The target was an ADF-H domain-containing protein from Dinophyceae.

Target sequence: MASGGGAADGGLFRRDGGVKVSSGLDVSDPGIAEAWAKVRTDSDAETWMLLEYEGKSKLKVRASGAGGAEELLASITDDQILFGGLRTKAGKFICLMCMGEDAGAMARGRAAAHKNAAVNALDGTIGEVCGKNKEEFSENLAKVEF

Starting antibody Fv, numbered sequentially along each chain: VH: QVQLQESGPGLVKPSETLSLTCTVSGFSVSDYELHWVRQAPGKGLEWLGVIFISGVTKYNTPFTSRLTISVDTSKNQFSLKLSSVTAADTAVYYCARFNRVSLDHWGQGTLVTVSS VL: EIVLTQSPDFQSVTPKEKVTITCRASQSVANYLHWYQQKPDQSPKLLIKHYTTLQSGIPSRFSGSGSGTDFTLTINSLEAEDAATYYCQQSNSLPFTFGQGTKLEIK

The predicted pose of the binder on its target:
Amino acid sequence: MASGGGAADGGLFRRDGGVKVSSGLDVSDPGIAEAWAKVRTDSDAETWMLLEYEGKSKLKVRASGAGGAEELLASITDDQILFGGLRTKAGKFICLMCMGEDAGAMARGRAAAHKNAAVNALDGTIGEVCGKNKEEFSENLAKVEF
Amino acid sequence: QVQLQESGPGLVKPSETLSLTCTVSGFSVSDYELHWVRQAPGKGLEWLGVIFISGVTKYNTPFTSRLTISVDTSKNQFSLKLSSVTAADTAVYYCARFNRVSLDHWGQGTLVTVSS
Amino acid sequence: EIVLTQSPDFQSVTPKEKVTITCRASQSVANYLHWYQQKPDQSPKLLIKHYTTLQSGIPSRFSGSGSGTDFTLTINSLEAEDAATYYCQQSNSLPFTFGQGTKLEIK
Repeated sequence: MASGGGAADGGLFRRDGGVKVSSGLDVSDPGIAEAWAKVRTDSDAETWMLLEYEGKSKLKVRASGAGGAEELLASITDDQILFGGLRTKAGKFICLMCMGEDAGAMARGRAAAHKNAAVNALDGTIGEVCGKNKEEFSENLAKVEF
Repeated sequence: QVQLQESGPGLVKPSETLSLTCTVSGFSVSDYELHWVRQAPGKGLEWLGVIFISGVTKYNTPFTSRLTISVDTSKNQFSLKLSSVTAADTAVYYCARFNRVSLDHWGQGTLVTVSS
Repeated sequence: EIVLTQSPDFQSVTPKEKVTITCRASQSVANYLHWYQQKPDQSPKLLIKHYTTLQSGIPSRFSGSGSGTDFTLTINSLEAEDAATYYCQQSNSLPFTFGQGTKLEIK
């Protein structure tokens, strides 16, 4: 009924002329699933990954690593909106969202609408670390061991 | 080639609803954030609100209770409704699109006068 | 809400002279500061996006500079057709806000 389509498709919405799911965020890049599979694997050294935008509506892998919070934080800046995921030392999966304060209002508004789709792309996450800028994100990330 | 054009009544009575449509060509309304801005005669520019590609709307604080922005993708149009207008709402109304970092294309503007 | 304050409000300028218009933001807008030209009875026209990037079709005599909270629009050799009102605008924070405008006239 609304421009976002109806809930009759089991909670998914379709837009005119295309196959865009729910928020319109494209998470189909196979690199995302490949990187997340490594982070989810207990025997793999990789414990974190970050996703960045390609344009307005598509995500791609930005970085991943095994070097903990210092390494992860070195990969982010406040001029970007970043999603991601990590595996804790306890084997739990946490989603990440850093809303760079210098990324611009339109980018932050898009990212807010994309949050659920981005979280759903990272299967098995049970919590989140968020920040409205790198400083707040860093403070919240420090509460998690990975 | 990118064009936006506002249309609607030029005269609206106080307490009624101001209703405008922006018809676009050269791009799809579903691919851009779409904005409304107004300018009272002889005054500066005032941002009214935006509709995001997702359909989410955000309005400038003075207008949150009176403003509705909506999209009709089948007609390639988007619209503004401002309820309970007063003489203070007399202005030229512009539609505009957001492209990456800025409002790069604007309509020609339409004057709406609120008068009894 | 981020207030943008332009200076001067009005300036009468001789052709060929250099014109500088400033825009100061009440808090950082990063580099999401844009400049528009508006002639009488016309819609605003984007001149400079992302503080320094010239919009396609705009003469090279226009330039932008600055960062964070302090931004400048420069017209290096004023032409008669540059008589207009100029606005800065920020897109780093909602609501979008505009400066109050700077009206340039030709002597």

All structures and binding effects described here were computed rather than measured, and however plausible, they remain predictions.

Mutating VH His35 to Ile was predicted to weaken binding greatly relative to the starting design, which served as the initial reference. This CDR-H1 histidine had rested against target Met106, and the mutant could not be placed reliably on the target. Isoleucine is more hydrophobic, so the flat shape or polar nitrogens of the ring probably mattered more here than greasiness.

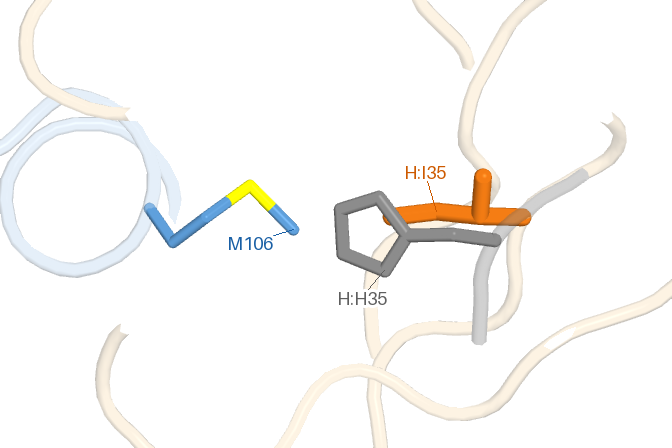
VH His35 to Ile beside target Met106, with the old side chain in gray, the new one in orange and the target in blue. In every panel, a dashed line is a polar contact in that particular model; the text follows the consensus of the predictions, so the two can differ.

The double mutant VH Phe98 to Tyr and VL Ala30 to Arg gave a large predicted loss. In the reference, VH Phe98 in CDR-H3 contacted target Met106 and hydrogen-bonded through its backbone to target Lys56, while VL Ala30 in CDR-L1 lay against target Asp102. No dependable complex emerged. Either the added hydroxyl or the much longer arginine may have been hard to accommodate.

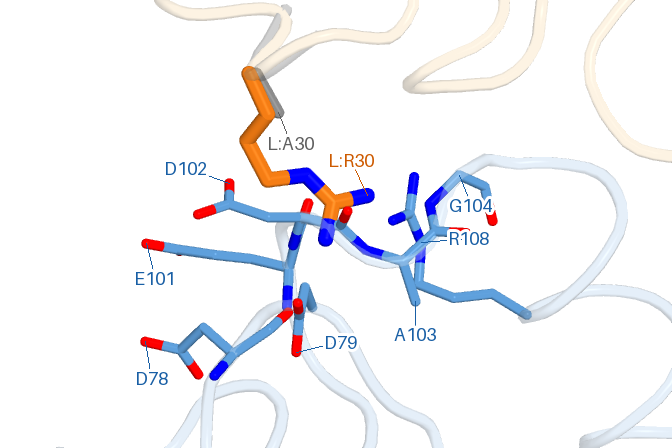
VL Ala30 to Arg, overlaid on the reference pose near target residues including Asp78, Asp79, Glu101 and Asp102.

Shortening VH Glu33 to Asp was predicted to diminish binding sharply. The CDR-H1 glutamate had formed salt bridges with target Lys56 and Arg110 and packed against target Met106 and Arg110. The mutant's binding mode was uncertain, but since aspartate keeps the charge and lacks only a methylene, insufficient reach was a likely cause.

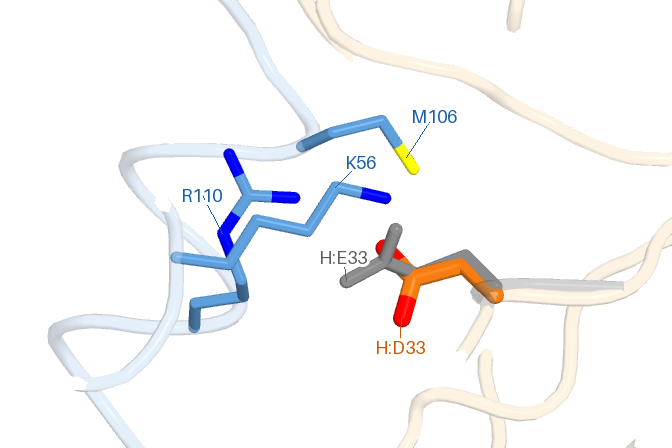
VH Glu33 to Asp, superimposed on the reference pose with target Lys56, Met106 and Arg110.

Changing VL Tyr32 to Glu was predicted to be harmless, though without benefit, and the reference was kept. The CDR-L1 tyrosine had hydrogen-bonded to the backbone of target Ala103 and covered target Ala103 and Gly104. Glutamate retained only the glycine contact, and VH Val50 and VL Leu94 lost their packing against target Met106. The contacts did not explain why these losses cost so little.

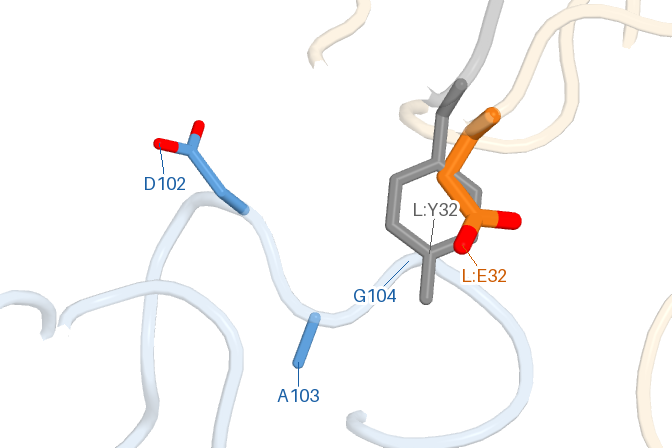
VL Tyr32 to Glu beside target Asp102, Ala103 and Gly104.

VH Ser102 to Ile left predicted binding essentially unchanged and was not carried forward. Neither residue at this CDR-H3 position made a persistent target contact, so the added hydrophobic surface apparently had no partner. VH Val50 and VL Leu94 again drew away from target Met106 without evident penalty.

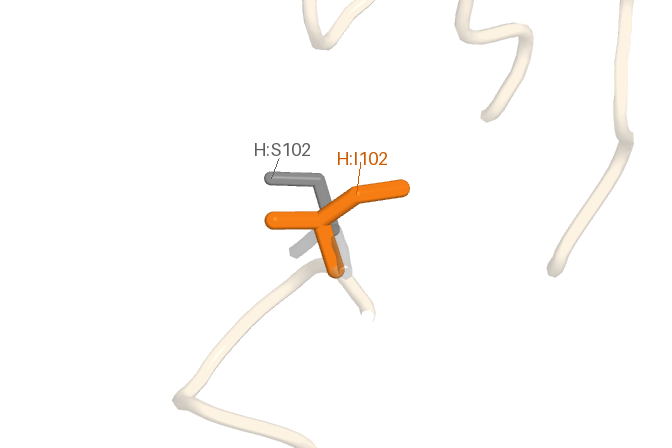
VH Ser102 to Ile, with no target residue near enough to be drawn.

Together, VH Ile53 to Pro and VL Tyr32 to Phe were predicted to be very harmful. VH Ile53 in CDR-H2 had only grazed target Lys56, whereas VL Tyr32 had bonded to the target backbone, and the mutant had no well-defined placement. Phenylalanine lacks the tyrosine hydroxyl, but the glutamate mutant had tolerated losing that bond. Distortion of CDR-H2 by proline was therefore plausible, although not tested alone.

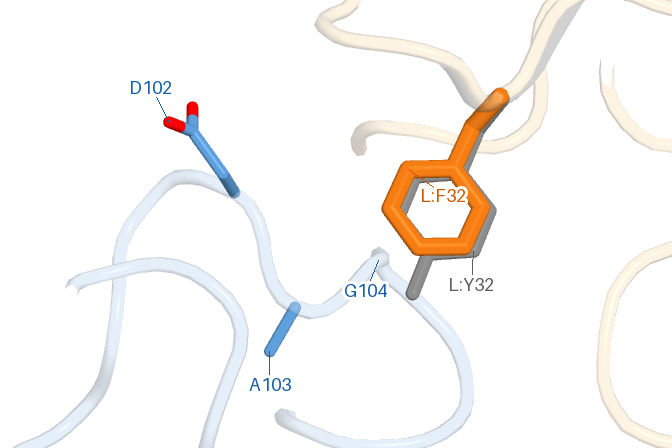
VL Tyr32 to Phe, overlaid on the reference pose beside target Asp102, Ala103 and Gly104.

A predicted loss followed when VH Ile53 to Gln was paired with VL Ser91 to Asp. The isoleucine had been marginal to the interface, but VL Ser91 in CDR-L3 had shared a backbone-to-backbone hydrogen bond with target Ala105. A carboxylate so near the target might be costly to bury. Without a trustworthy complex or single mutants, neither change could be blamed.

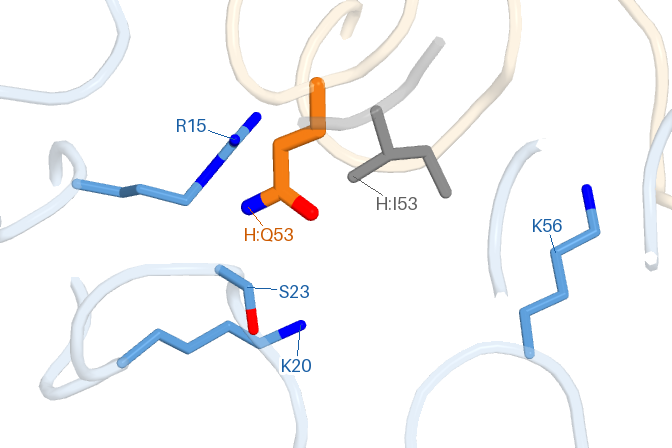
VH Ile53 to Gln, superimposed on the reference pose near target Arg15, Lys20, Ser23 and Lys56.

Trimming VL Leu94 to Val was predicted to weaken binding. The CDR-L3 leucine had packed against target Ala105 and Met106, and the mutant's orientation was unresolved. Valine is shorter and branches next to the backbone, so it may have fitted this nonpolar stretch of helix less well.

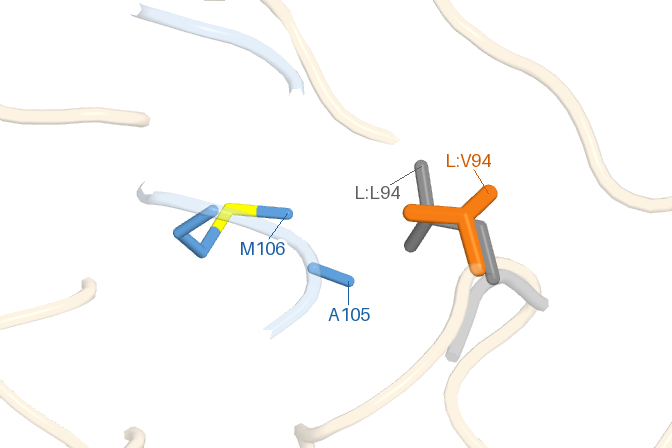
VL Leu94 to Val, overlaid on the reference pose with target Ala105 and Met106.

Mutating VH Arg100 to Asp was predicted to strengthen binding greatly, and this mutant became the reference. The CDR-H3 arginine had brushed target Lys56, whereas aspartate made no lasting target contact. That lysine gained a hydrogen bond to the backbone of VH Asp31 and lost its salt bridge with VH Glu33. The benefit was probably electrostatic, since a positive charge near the lysine had become negative.

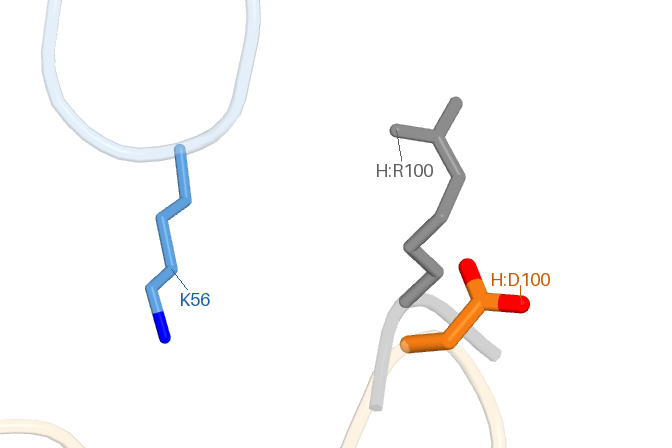
VH Arg100 to Asp near target Lys56.

Adding VH Ser54 to Ala and VL Ser93 to Arg produced a predicted gain, and both were carried forward. VH Ser54 had skimmed target Ala113, and the alanine also lightly met the target stretch from Lys20 to Ser23. VL Ser93 had scarcely reached target Ala105 and Arg108, but arginine hydrogen-bonded to the backbone of target Glu101, despite lying near the like charge of target Arg108. The Fv shifted, and VL Asn92 lost its bonds to target Glu101, Gly104 and Arg108. Neither mutation's contribution was isolated.

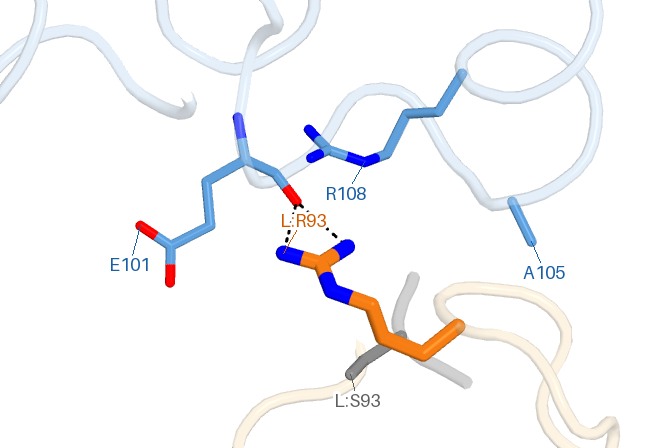
VL Ser93 to Arg with target Glu101, Ala105 and Arg108.

Against this new reference, VH Phe52 to Leu was predicted to diminish binding. Both side chains at this CDR-H2 position contacted target Met106 and Gly109, and in the shifted complex VL Asn92 regained its bond to the backbone of target Gly104. The contacts alone thus did not account for the loss. A broad aromatic ring may cover the helix surface exposed at a glycine better than leucine can.

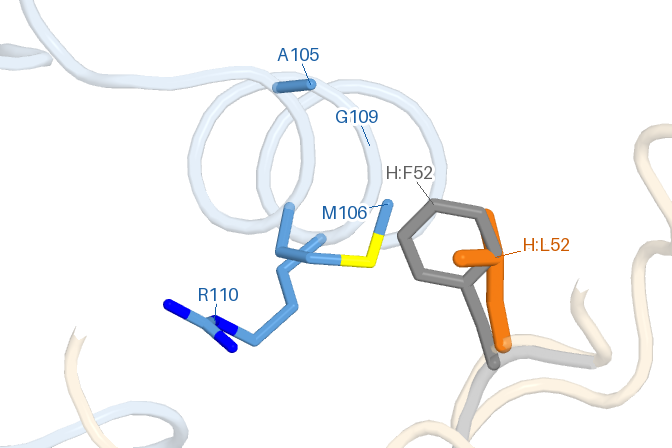
VH Phe52 to Leu with target Ala105, Met106, Gly109 and Arg110.

Combining VH Glu33 to Asp with VL Ala30 to Gly was predicted to weaken binding severely. In the reference, the glutamate still bridged to target Arg110 and lay along target Met106, and the alanine touched target Asp102. No reliable arrangement was obtained. The earlier single mutant suggested that the shortened acid could suffice to cause the loss.

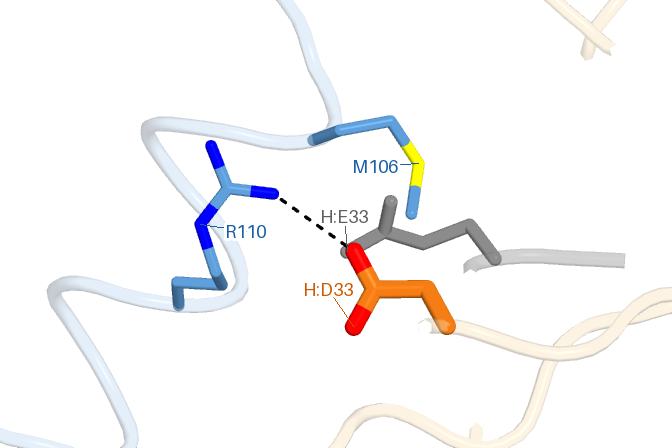
VH Glu33 to Asp beside target Met106 and Arg110.

The mutant carrying VL Ala30 to Leu and VL Phe96 to Leu showed a large predicted loss. VL Leu30 still met target Asp102, but VL Leu96 in CDR-L3 only grazed target Ala105 and Met106, where the ring had packed against the methionine. As the Fv moved, VH Val50 left target Met106, VL Arg93 lost its bond to target Glu101, and VH Val56 reached target Ala113. Target Lys56 exchanged VH Asp31 for VH Glu33 and Phe98. Looser enclosure of the methionine was a plausible cause, though the mutations were not separated.

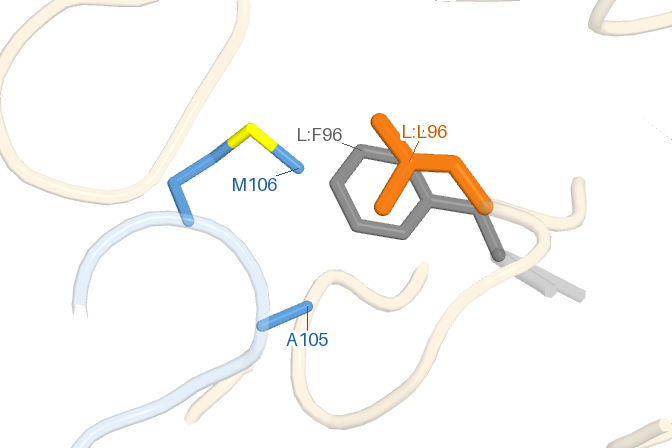
VL Phe96 to Leu beside target Ala105 and Met106.

VH Glu33 to Asp with VL Tyr32 to Thr was predicted to be strongly harmful. The glutamate had paired with target Arg110, and the tyrosine in this reference bonded to the backbones of target Asp102 and Ala103. The mutant could not be positioned with confidence. Reduced reach at VH position 33 was again a likely contributor, leaving the effect of threonine unknown.

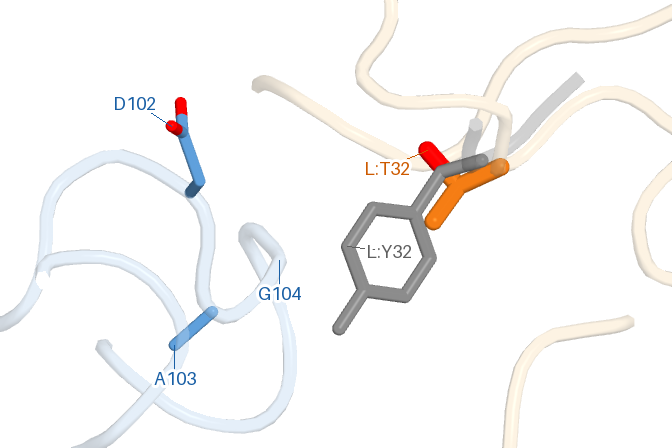
VL Tyr32 to Thr near target Asp102, Ala103 and Gly104.

VH Asn99 to Asp with VL Tyr32 to Asn was predicted to boost binding, and the pair entered the reference. VH Asn99 in CDR-H3 had lacked a stable target contact, whereas aspartate hydrogen-bonded through its backbone to target Lys56. VL Asn32 kept the bond to the backbone of target Asp102 but gave up the tyrosine's other contacts. In the altered pose, target Lys56 left VH Asp31 and rejoined VH Glu33 and the backbone of VH Phe98. Extra negative charge near the lysine may have helped, but the gain could be assigned only to the pair.

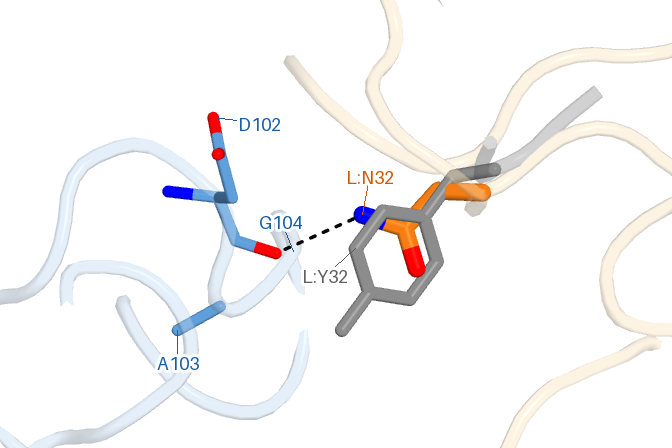
VL Tyr32 to Asn with target Asp102, Ala103 and Gly104.

On its own, VL Ala30 to Gly was predicted to be neutral, and alanine was retained. Removing the methyl group left only a glancing contact with target Asp102. Meanwhile the Fv shifted, VL Asn92 bonded to the backbone of target Gly104, and VL Arg93 formed a salt bridge with target Glu101, perhaps offsetting the lost packing.

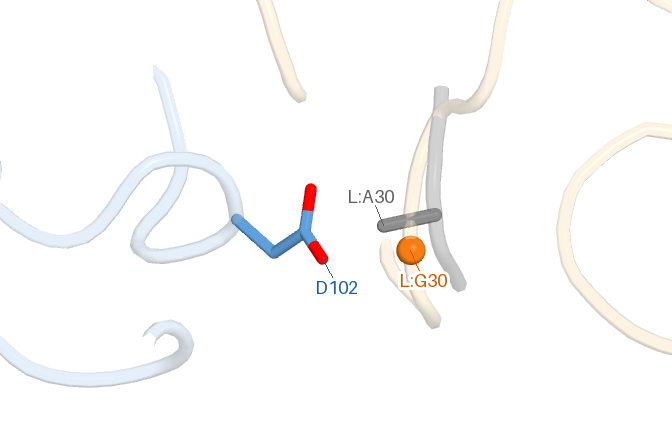
VL Ala30 to Gly beside target Asp102.

The best design combined VH Ser54 to Ala, VH Asn99 to Asp, VH Arg100 to Asp, VL Tyr32 to Asn and VL Ser93 to Arg. Its interface was modelled with confidence, and it was predicted to bind far more strongly than the starting Fv.

Final sequence: VH: QVQLQESGPGLVKPSETLSLTCTVSGFSVSDYELHWVRQAPGKGLEWLGVIFIAGVTKYNTPFTSRLTISVDTSKNQFSLKLSSVTAADTAVYYCARFDDVSLDHWGQGTLVTVSS VL: EIVLTQSPDFQSVTPKEKVTITCRASQSVANNLHWYQQKPDQSPKLLIKHYTTLQSGIPSRFSGSGSGTDFTLTINSLEAEDAATYYCQQSNRLPFTFGQGTKLEIK

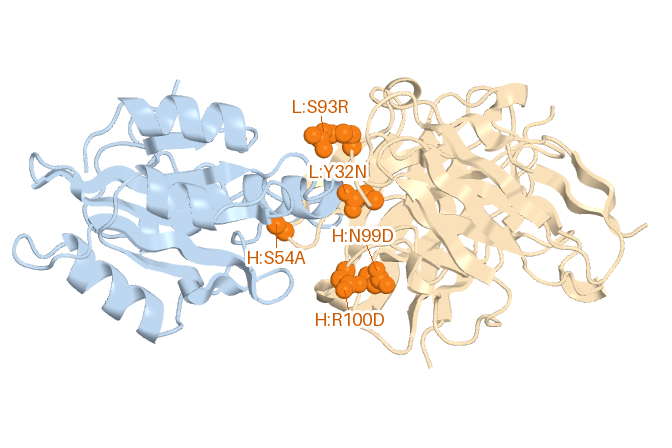
The whole final complex, with the target in pale blue, the Fv in pale orange and side chains differing from the start as orange spheres.

Overall, the predictions favored a binder that enclosed target Met106 with VH Glu33, His35, Val50, Phe52 and Phe98 and with VL Leu94 and Phe96. Single mutants supported rings at VH positions 35 and 52 and leucine over valine at VL position 94. Support for phenylalanine at VH position 98 and VL position 96 came only from double mutants. Target Lys56 and Arg110 were best met by a full-length glutamate at VH position 33 and an acidic CDR-H3, most clearly at VH position 100.

On the VL side, the favored design held target Ala105 through the backbones of VL Ser91 and Asn92, and offered hydrogen-bond donors, VL Arg93 and Asn32, to the backbone of target Glu101 and Asp102. VL position 32 did not require a ring, and VL position 30 accepted alanine or glycine. The predictions argued against shortening or reshaping the side chains around target Met106, placing positive charge near target Lys56 and, less certainly, introducing proline at VH position 53 or an acid at VL position 91.